# Side-chain swaps in a nanobody against a DUF1844 domain

An aspartate stands out on the helical face of this target, a negative charge just one turn from a leucine. The target is a DUF1844 domain-containing protein from an unclassified Candidatus Omnitrophota bacterium, and the binder is a nanobody. All structures and outcomes here are computed, and none comes from an experiment.

Target sequence: MEEEKKNFVPPEPDFTFFVTTLSLQASIALGQIANPATSKTEIDLVQAKFLIDTLGMLQDKTKGNLNDGEYKLLENLLYDLRSIYLSKEKGEKK

Starting nanobody: QVQLVESGGGLVQAEGSLRLSCLVSGDISYYFYIGWYRQAPGKQREFVARIYILDVINYADSVRGRFTISKDNSKKTLYLQMGSLQPEDTAVYYCRLLSSGSYWGQGTQVTVSS

Predicted structure:
């Protein structure tokens, strides 16, 4: 019964975990990951744009306050997601 | 700094199987995904399979049901089990890691003959 409580220390919430979970949600909305509820890959560009714009807002709000790893990760996430968004916006998927 | 080294490519007959490996060295903390891409001669590099954070997996439609991506964290190795191989699967296969860096391996050739 007591086996985990003494040795378990939950991780501190951090910026990296937060932005990667948002990026996962954006990837679902971009049809890159199947929706767990439907088991289908579906595209919702309105939601995808909102999530990507949210990450961009976080980049702006955190300017000058991220360590190098956090900054580079967020930059890579935005680049990757925006590239996929533009591809889907051109109507390559019906 | 991260390095990715692919192995396991080769020549195989159609309907055959191969298993690719990607050995990861360096710090892979805070990655978003690790996966496989491929590039056939004269074509753009294309997505094959990815494992995202929280072990969420996705496959390209062209390989779904035939390929299986997996990883062994203790060996720092990503795998791609390829079954029911067809000549159109012929390509250089690349391992990719997206983290605080965007890393690619040098690739391993897979050639599927009829």
């Amino acid at each position: 019964m007591e086996e985990e409580k003494k040795n378990f220390v939950p991780p501190e919430p951090d910026f990296t975990f937060f932005v990667t979970t948002l990026s996962l949600q954006a990837s679902i909305a971009l049809g890159q990951i199947a929706n767990p509820a439907t088991s289908k890959t579906e595209i919702d560009l309105v939601q995808a744009k909102f999530l990507i714009d949210t990450l961009g807002m976080l980049q702006d709000k955190t300017k000058g306050n991220l360590n190098d790893g956090e900054y580079k990760l967020l930059e890579n996430l935005l680049y990757d997601l925006r590239s996929i968004y533009l591809s889907k916006e051109k109507g390559e998927k019906k | 700094q991260v390095q990715l080294v692919e192995s396991g490519g080769g020549l195989v007959q159609a309907e055959g199987s191969l298993r690719l490996s990607c050995l990861v060295s360096g710090d892979i903390s805070y990655y978003f995904y690790i996966g496989w891409y491929r590039q056939a001669p004269g074509k753009q590099r294309e997505f094959v399979a990815r494992i995202y954070i929280l072990d969420v997996i996705n496959y390209a439609d062209s390989v779904r049901g035939r390929f299986t991506i997996s990883k062994d964290n203790s060996k720092k190795t990503l795998y791609l089990q390829m079954g029911s191989l067809q000549p159109e699967d012929t390509a250089v296969y690349y391992c990719r890691l997206l983290s605080s860096g965007s890393y690619w391996g040098q690739g391993t050739q897979v050639t599927v003959s009829s």

Numbering runs sequentially along each chain, with no antibody scheme. One target helix carries Thr16, Phe17, Thr20, Thr21, Ser23 and Leu24, followed by a loop with Gln32 and Ile33. Another helical stretch, just after Asn67, runs from Gly69 past that aspartate, Asp80. The nanobody meets this surface with all three CDR loops. Each candidate is made from the running best and compared with it.

## N58Q

Binder Asn58, in CDR2, hydrogen-bonds to the backbone of target Gln32 and touches Gln32 and Ile33. The N58Q variant's predicted affinity seems about the same as that of the starting design, which remains the running best.

The longer amide keeps the backbone bond but leaves Ile33. Elsewhere, binder Tyr33 and Arg96 lose their links to target Asp80, and binder Arg50 its bond to Gln32. The contacts don't explain why those losses cost so little.

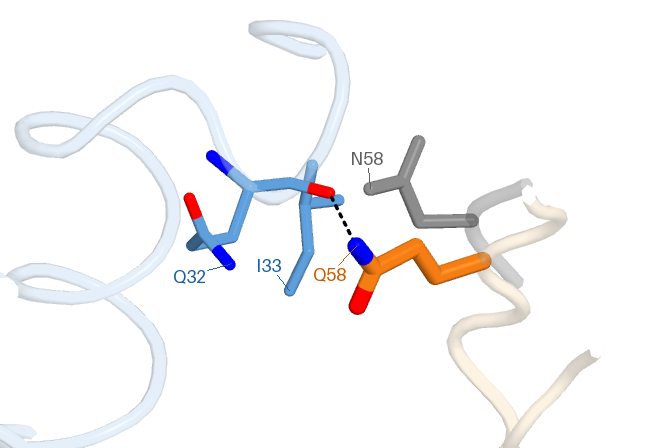
N58Q beside target Gln32 and Ile33, with the old side chain gray, the new one orange and the target's residues blue. The close-ups each come from a single predicted structure, whose polar contacts are dashed; the text goes by what most predictions agree on, which may be fewer bonds.

## Y33K

Binder Tyr33, in CDR1, hydrogen-bonds to target Asp80. Relative to the running best, Y33K strengthens the predicted association, and it is carried forward.

Lys33 makes a salt bridge with the same aspartate. A positive amine is a natural partner for a carboxylate, so adding charge attraction probably explains the gain. Binder Tyr30 also picks up target Glu70, while binder Arg50 lets go of target Gln32.

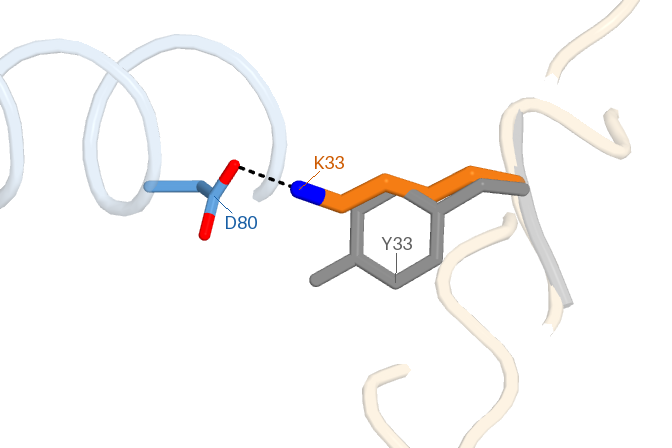
Y33K and target Asp80.

## Y30R and L98I

Binder Tyr30, in CDR1, lies against target Thr16, Gly69, Glu70 and Leu73 and hydrogen-bonds to Asn67. Binder Leu98, in CDR3, rests against target Asp80. Modeling suggests that with Y30R and L98I the binder loses much of its affinity.

No reliable bound arrangement emerges. Arginine lacks tyrosine's flat ring, and isoleucine branches closer to the backbone than leucine. Either could spoil the fit.

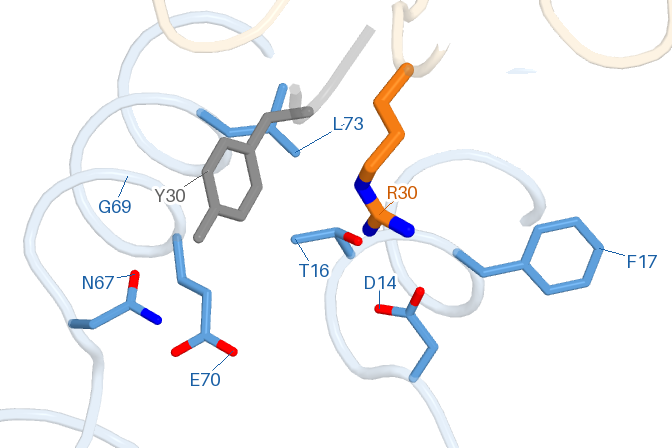
Y30R overlaid on the earlier pose, near target Thr16, Asn67, Glu70 and Leu73.

## Y30W and I53H

This candidate changes binder Tyr30 again, along with CDR2's Ile53, which touches target Thr20 and Thr21. With Y30W and I53H, computed affinity falls far below the running best.

The model cannot place this binder with confidence. Tryptophan is aromatic but larger and without the hydroxyl, and histidine puts a polar ring where a compact hydrocarbon sat. Their effects can't be separated.

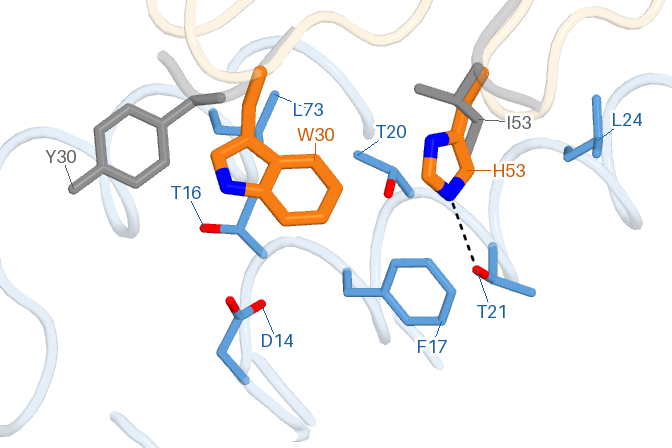
Y30W and I53H near target Thr16, Thr20, Thr21 and Leu73.

## L54R and N58T

In CDR2, binder Leu54 only grazes target Phe17 and Leu24, and Asn58 bonds to the backbone of target Gln32. The variant with L54R and N58T appears to have much higher predicted affinity, and it becomes the running best.

Arg54 lies along target Phe17, Thr21 and Leu24, hydrogen-bonding to the Phe17 backbone and to Thr20 and Thr21. Arginine plausibly suits this mixed patch because its stem covers nonpolar surface while its tip donates to oxygens. Thr58 merely brushes Gln32, and binder Ile53 trades target Thr21 for Leu24, which binder Val56 leaves. The contacts point toward Arg54, but this pair alone can't assign credit.

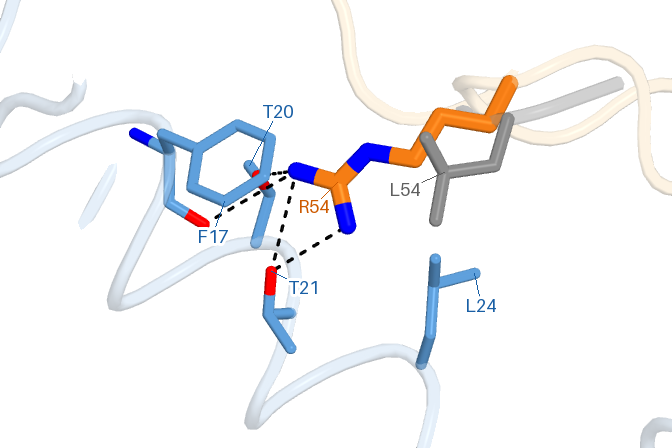
L54R with target Phe17, Thr20, Thr21 and Leu24.

## Y30M and R96N

Binder Tyr30 still covers the patch around target Leu73 and Asn67, and CDR3's Arg96 forms a salt bridge with target Asp80. Relative to the running best, Y30M with R96N weakens the modeled association.

Neither new residue holds a lasting contact, and the binder shifts. Its Arg54 leaves target Leu24, its Ser99 leaves Asn76 and its Ser100 leaves Gly69. Losing the ring, the charge or both could be responsible.

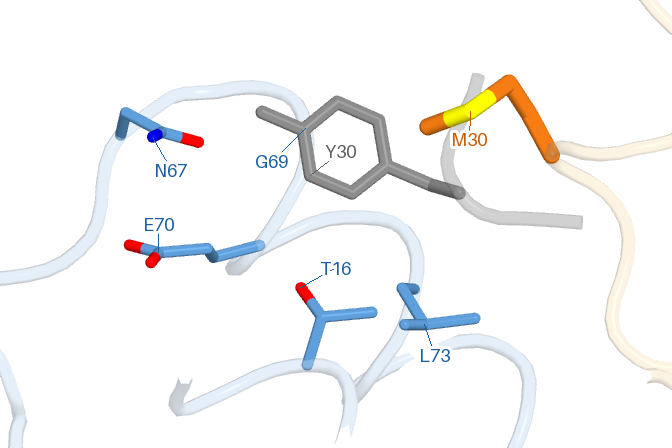
Y30M near target Thr16, Asn67, Gly69, Glu70 and Leu73.

## R54A

Binder Arg54 spans target Phe17, Thr20, Thr21 and Leu24. Modeling suggests that the binder loses affinity upon R54A.

Alanine makes no stable contact with the target. As a single swap, this supports the idea that the arginine side chain itself contributes, presumably through its reach and hydrogen bonds. Arg54 stays.

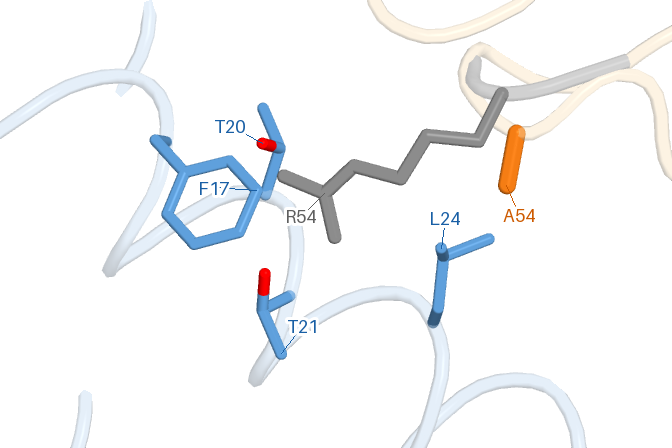
R54A facing target Phe17, Thr20, Thr21 and Leu24.

## L98Y and S100Y

In CDR3, binder Leu98 sits against target Asp80, while Ser100 touches target Gly69 and bonds through its backbone to Asn76. With L98Y and S100Y, predicted affinity drops sharply relative to the running best.

The prediction settles on no dependable pose. This loop runs close to the target helix, and there may be no room for one or both rings.

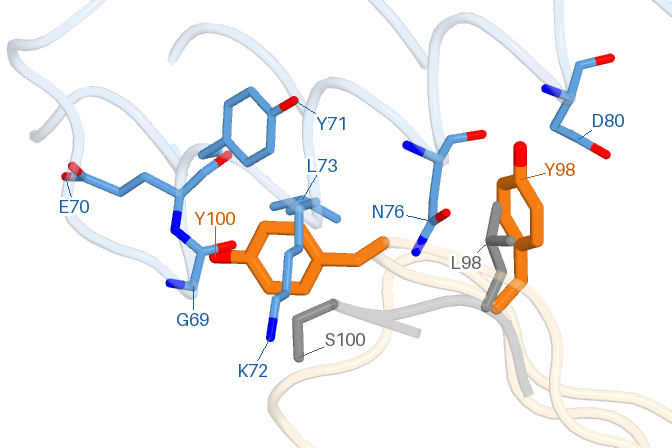
S100Y and L98Y overlaid on the earlier pose, near target Gly69, Leu73, Asn76 and Asp80.

## Y31F and S102Y

Binder Tyr31, in CDR1, has no consistent target contact, and Ser102, in CDR3, only skims target Asn76. The variant with Y31F and S102Y seems to bind more tightly in the model, and both swaps are carried forward.

Tyr102 lies against target Tyr79 and Asp80 and hydrogen-bonds to the aspartate, while Phe31 just brushes target Thr20. Binder Leu98 gains target Leu77, and binder Arg96 gives up its salt bridge. Tyrosine's mix of ring and hydroxyl is a likely source of the gain, though neither swap is tested alone.

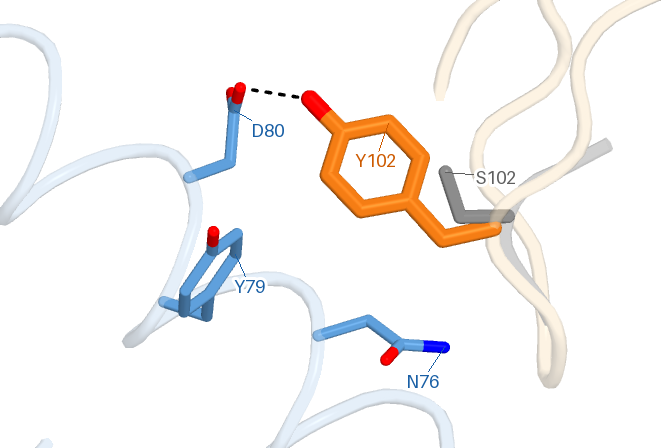
S102Y with target Asn76, Tyr79 and Asp80.

## I53F and S99H

Binder Ile53 now touches target Thr20 and Leu24, and the backbone of CDR3's Ser99 bonds to target Asn76. Relative to the running best, I53F with S99H greatly weakens the predicted association.

Phe53 contacts target Phe17 and Thr20 but not Leu24. His99 loses the backbone bond and only grazes target Leu73. Binder Tyr30 also comes away from target Asn67, Gly69 and Glu70, suggesting that the added bulk disturbs the wider fit.

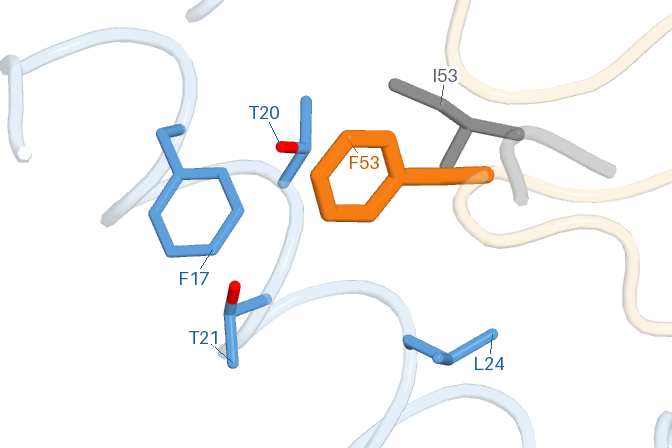
I53F among target Phe17, Thr20, Thr21 and Leu24.

## S99Y

Here binder Ser99, with its backbone bond to target Asn76, changes alone. Modeling suggests that S99Y costs the binder a great deal of affinity.

Like histidine, tyrosine loses that bond and hardly reaches target Leu73. Binder Tyr30 loses its bond to target Asn67, and binder Leu98 leaves Leu77. A side chain can matter even when the contact is through the backbone: serine's small size probably lets the loop approach the helix.

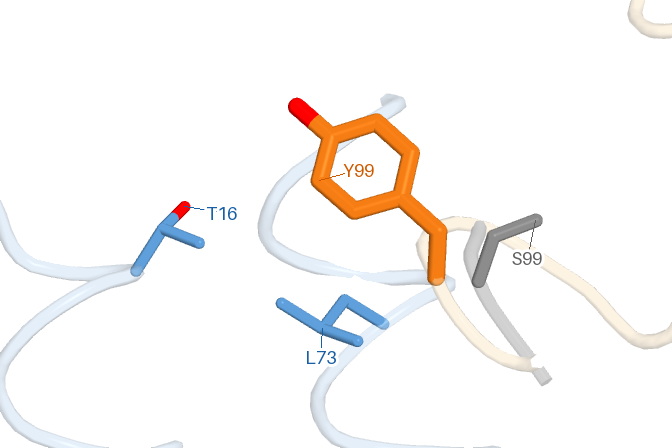
S99Y near target Thr16 and Leu73.

## Y52Q

Binder Tyr52, in CDR2, covers target Leu24 and Ile33. With Y52Q, computed affinity falls far below the running best.

The model finds no convincing complex. Both target side chains are hydrocarbons, and a flexible polar amide is probably a poor substitute for a broad ring against them.

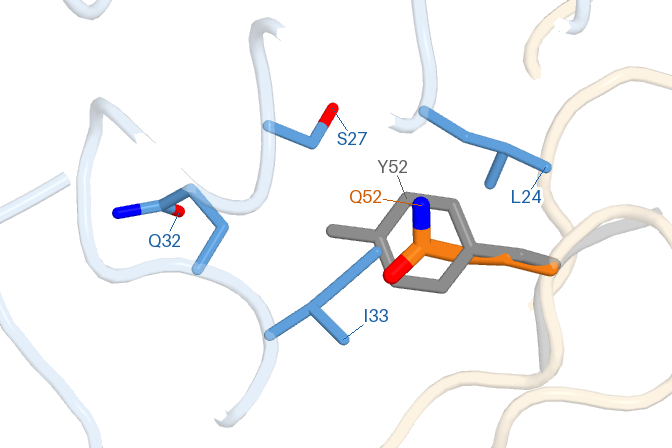
Y52Q overlaid on the earlier pose, near target Leu24, Ser27, Gln32 and Ile33.

## F32P

Binder Phe32, in CDR1, bridges the target's helices, touching Thr20, Ser23, Leu24 and Leu77. The F32P variant's predicted affinity appears far lower than that of the running best.

Pro32 retains only target Leu77. Binder Val56 regains target Leu24, but binder Tyr30 loses Asn67, Glu70 and Leu73. Proline probably both underfills the space and reshapes the loop by constraining its backbone.

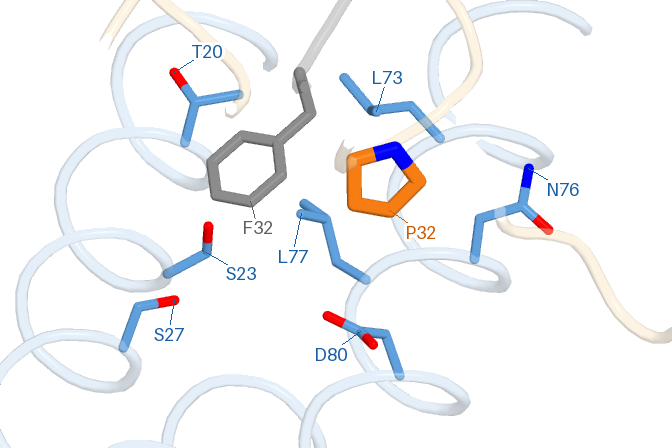
F32P near target Thr20, Ser23, Leu73 and Leu77.

## Y52H

This swap puts a different ring in place of binder Tyr52, against target Leu24 and Ile33. Relative to the running best, Y52H severely weakens the modeled association.

As with glutamine, no trustworthy pose results. Histidine is smaller and more polar than tyrosine, so this patch seems to need a large, mostly nonpolar face.

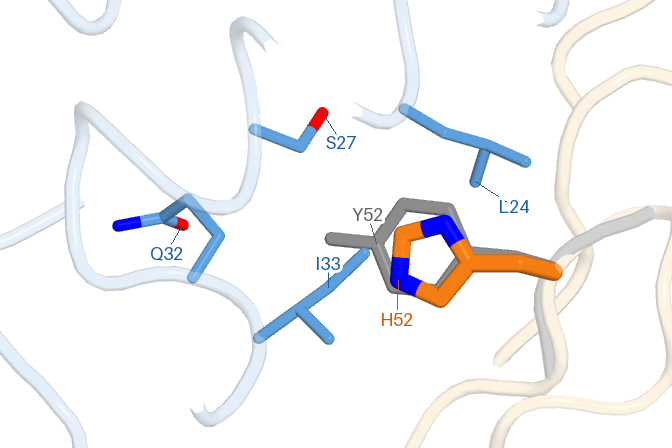
Y52H overlaid on the earlier pose, near target Leu24, Ser27, Gln32 and Ile33.

## S100W and G101L

Binder Ser100 touches target Gly69 and bonds through its backbone to Asn76, which binder Gly101 lightly brushes. Modeling suggests that with S100W and G101L the binder loses much of its affinity.

Its placement becomes uncertain. Both swaps add bulk near the helix, and replacing glycine also limits how the loop can turn. Either might be enough.

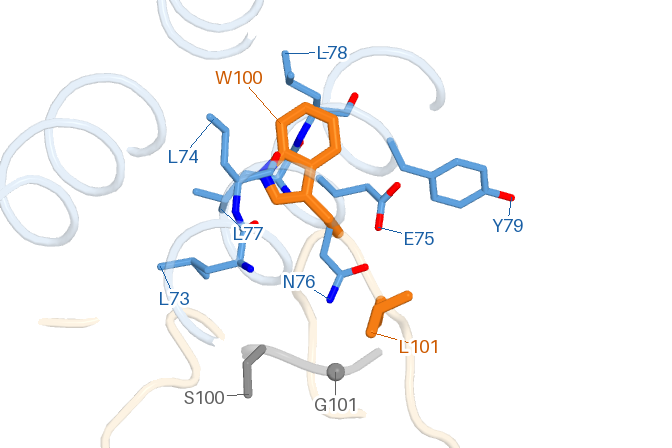
S100W and G101L overlaid on the earlier pose, along the target helix from Leu73 to Tyr79.

## I53K

Binder Ile53 rests against target Thr20 and Leu24. With I53K, predicted affinity decreases steeply relative to the running best.

No well-defined complex is found. Lysine brings a charge to a spot where isoleucine has no acidic neighbor among its contacts. Together with the paired histidine and phenylalanine candidates, this suggests a preference for a compact nonpolar side chain.

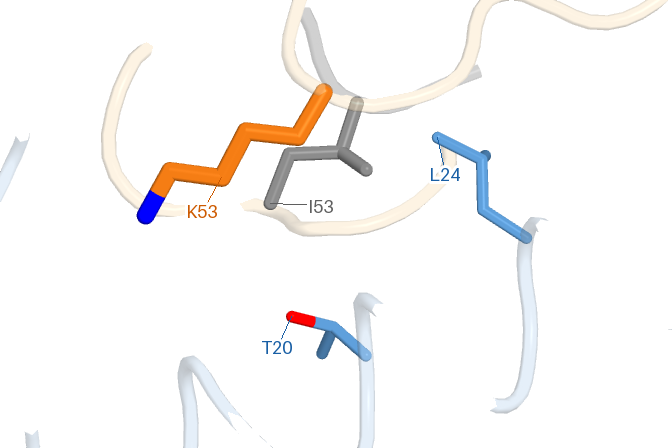
I53K beside target Thr20 and Leu24.

## Y30D and S99R

Binder Tyr30 covers target Thr16, Gly69, Glu70 and Leu73 and bonds to Asn67, while binder Ser99 bonds to target Asn76. The variant with Y30D and S99R seems to have far lower predicted affinity than the running best.

Asp30 holds no contact, and Arg99 only skims target Leu73 and Asn76. Binder Leu98 leaves target Asn76 and Leu77, and binder Ser100 leaves Gly69. Aspartate is short and may be repelled by target Glu70, while arginine repeats the pattern of larger residues at position 99.

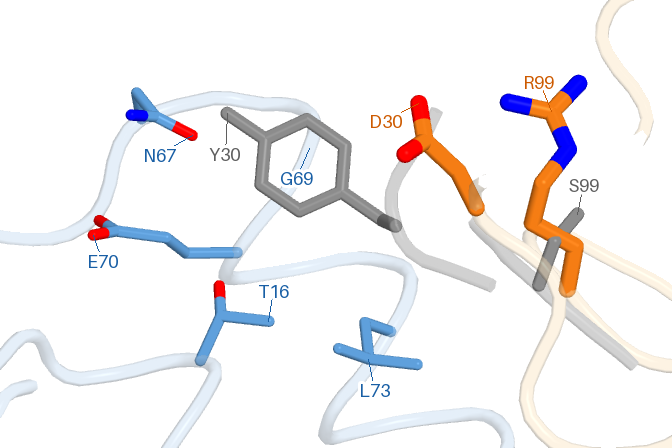
Y30D and S99R near target Thr16, Asn67, Glu70 and Leu73.

## R54K and S100E

Binder Arg54 bonds to target Thr20, Thr21 and the Phe17 backbone, and touches Phe17 and Leu24. Binder Ser100 meets target Gly69 and Asn76. Relative to the running best, R54K with S100E greatly weakens the computed association.

Lys54 keeps only the contact with Phe17 and the bond to Thr21, so a positive charge apparently doesn't reproduce arginine's broad hydrogen-bonding tip. Glu100 retains serine's contacts, but its charge near target Glu70 could also hurt.

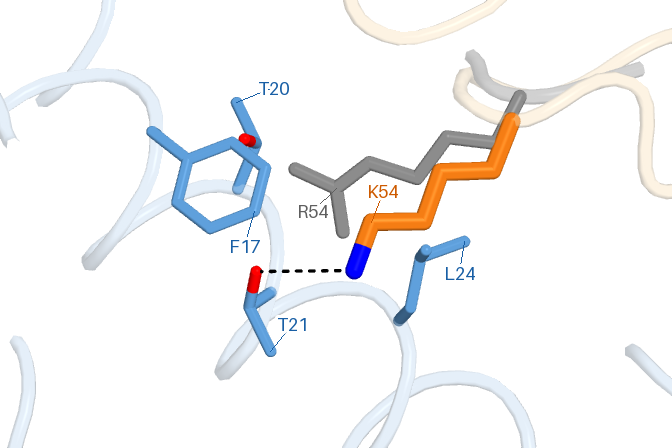
R54K with target Phe17, Thr20, Thr21 and Leu24.

## K33L and L98W

Binder Lys33 forms a salt bridge with target Asp80, and binder Leu98 nestles against target Asn76, Leu77 and Asp80. Modeling suggests that with K33L and L98W the binder suffers a large loss of affinity.

The model offers no credible pose. Leucine cannot pair with the carboxylate, and tryptophan may crowd the helix, but neither is isolated here.

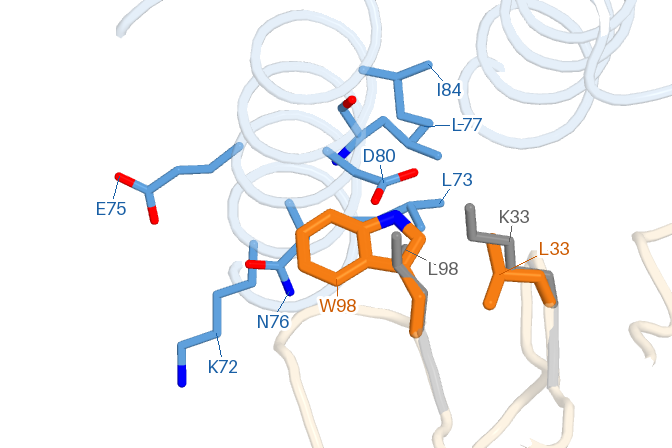
L98W and K33L overlaid on the earlier pose, near target Asn76, Leu77, Asp80 and Ile84.

## What this target wants from a binder

The overall best carries Y31F, Y33K, L54R, N58T and S102Y. It is predicted to bind far better than the starting design, with a confidently modeled interface.

Final nanobody: QVQLVESGGGLVQAEGSLRLSCLVSGDISYFFKIGWYRQAPGKQREFVARIYIRDVITYADSVRGRFTISKDNSKKTLYLQMGSLQPEDTAVYYCRLLSSGYYWGQGTQVTVSS

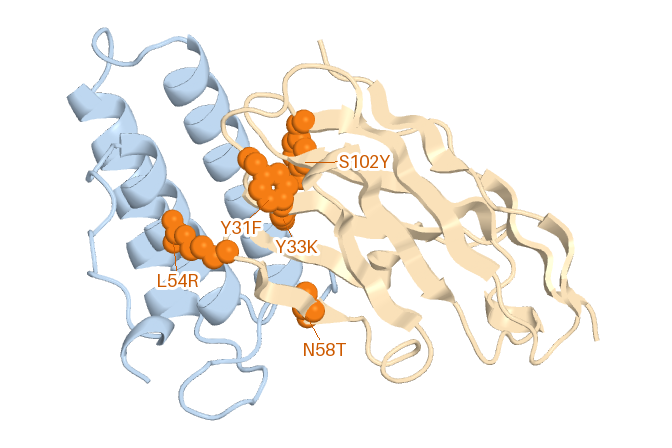
The whole final complex, with the target pale blue, the binder pale orange and the side chains that differ from the start as orange spheres.

The predictions favor a nonpolar center: binder Phe32 between the helices, a large aromatic like Tyr52 over target Leu24 and Ile33, and a compact Ile53 against target Thr20 and Leu24. Around it, they favor well-matched polar groups. Target Asp80 pairs with lysine at binder position 33 and accepts a hydrogen bond from tyrosine at 102. The target's Phe17, Thr20 and Thr21 patch suits arginine at 54.

They also favor keeping binder Tyr30 by target Asn67 and Leu73, Leu98 against the helix, and small residues at 99 to 101. Of these positions, only 99 is changed alone, so the others are less certain. The things to avoid are smaller polar residues at 52, a charge like lysine's at 53, proline at 32 and extra bulk where CDR3 approaches target Asn76.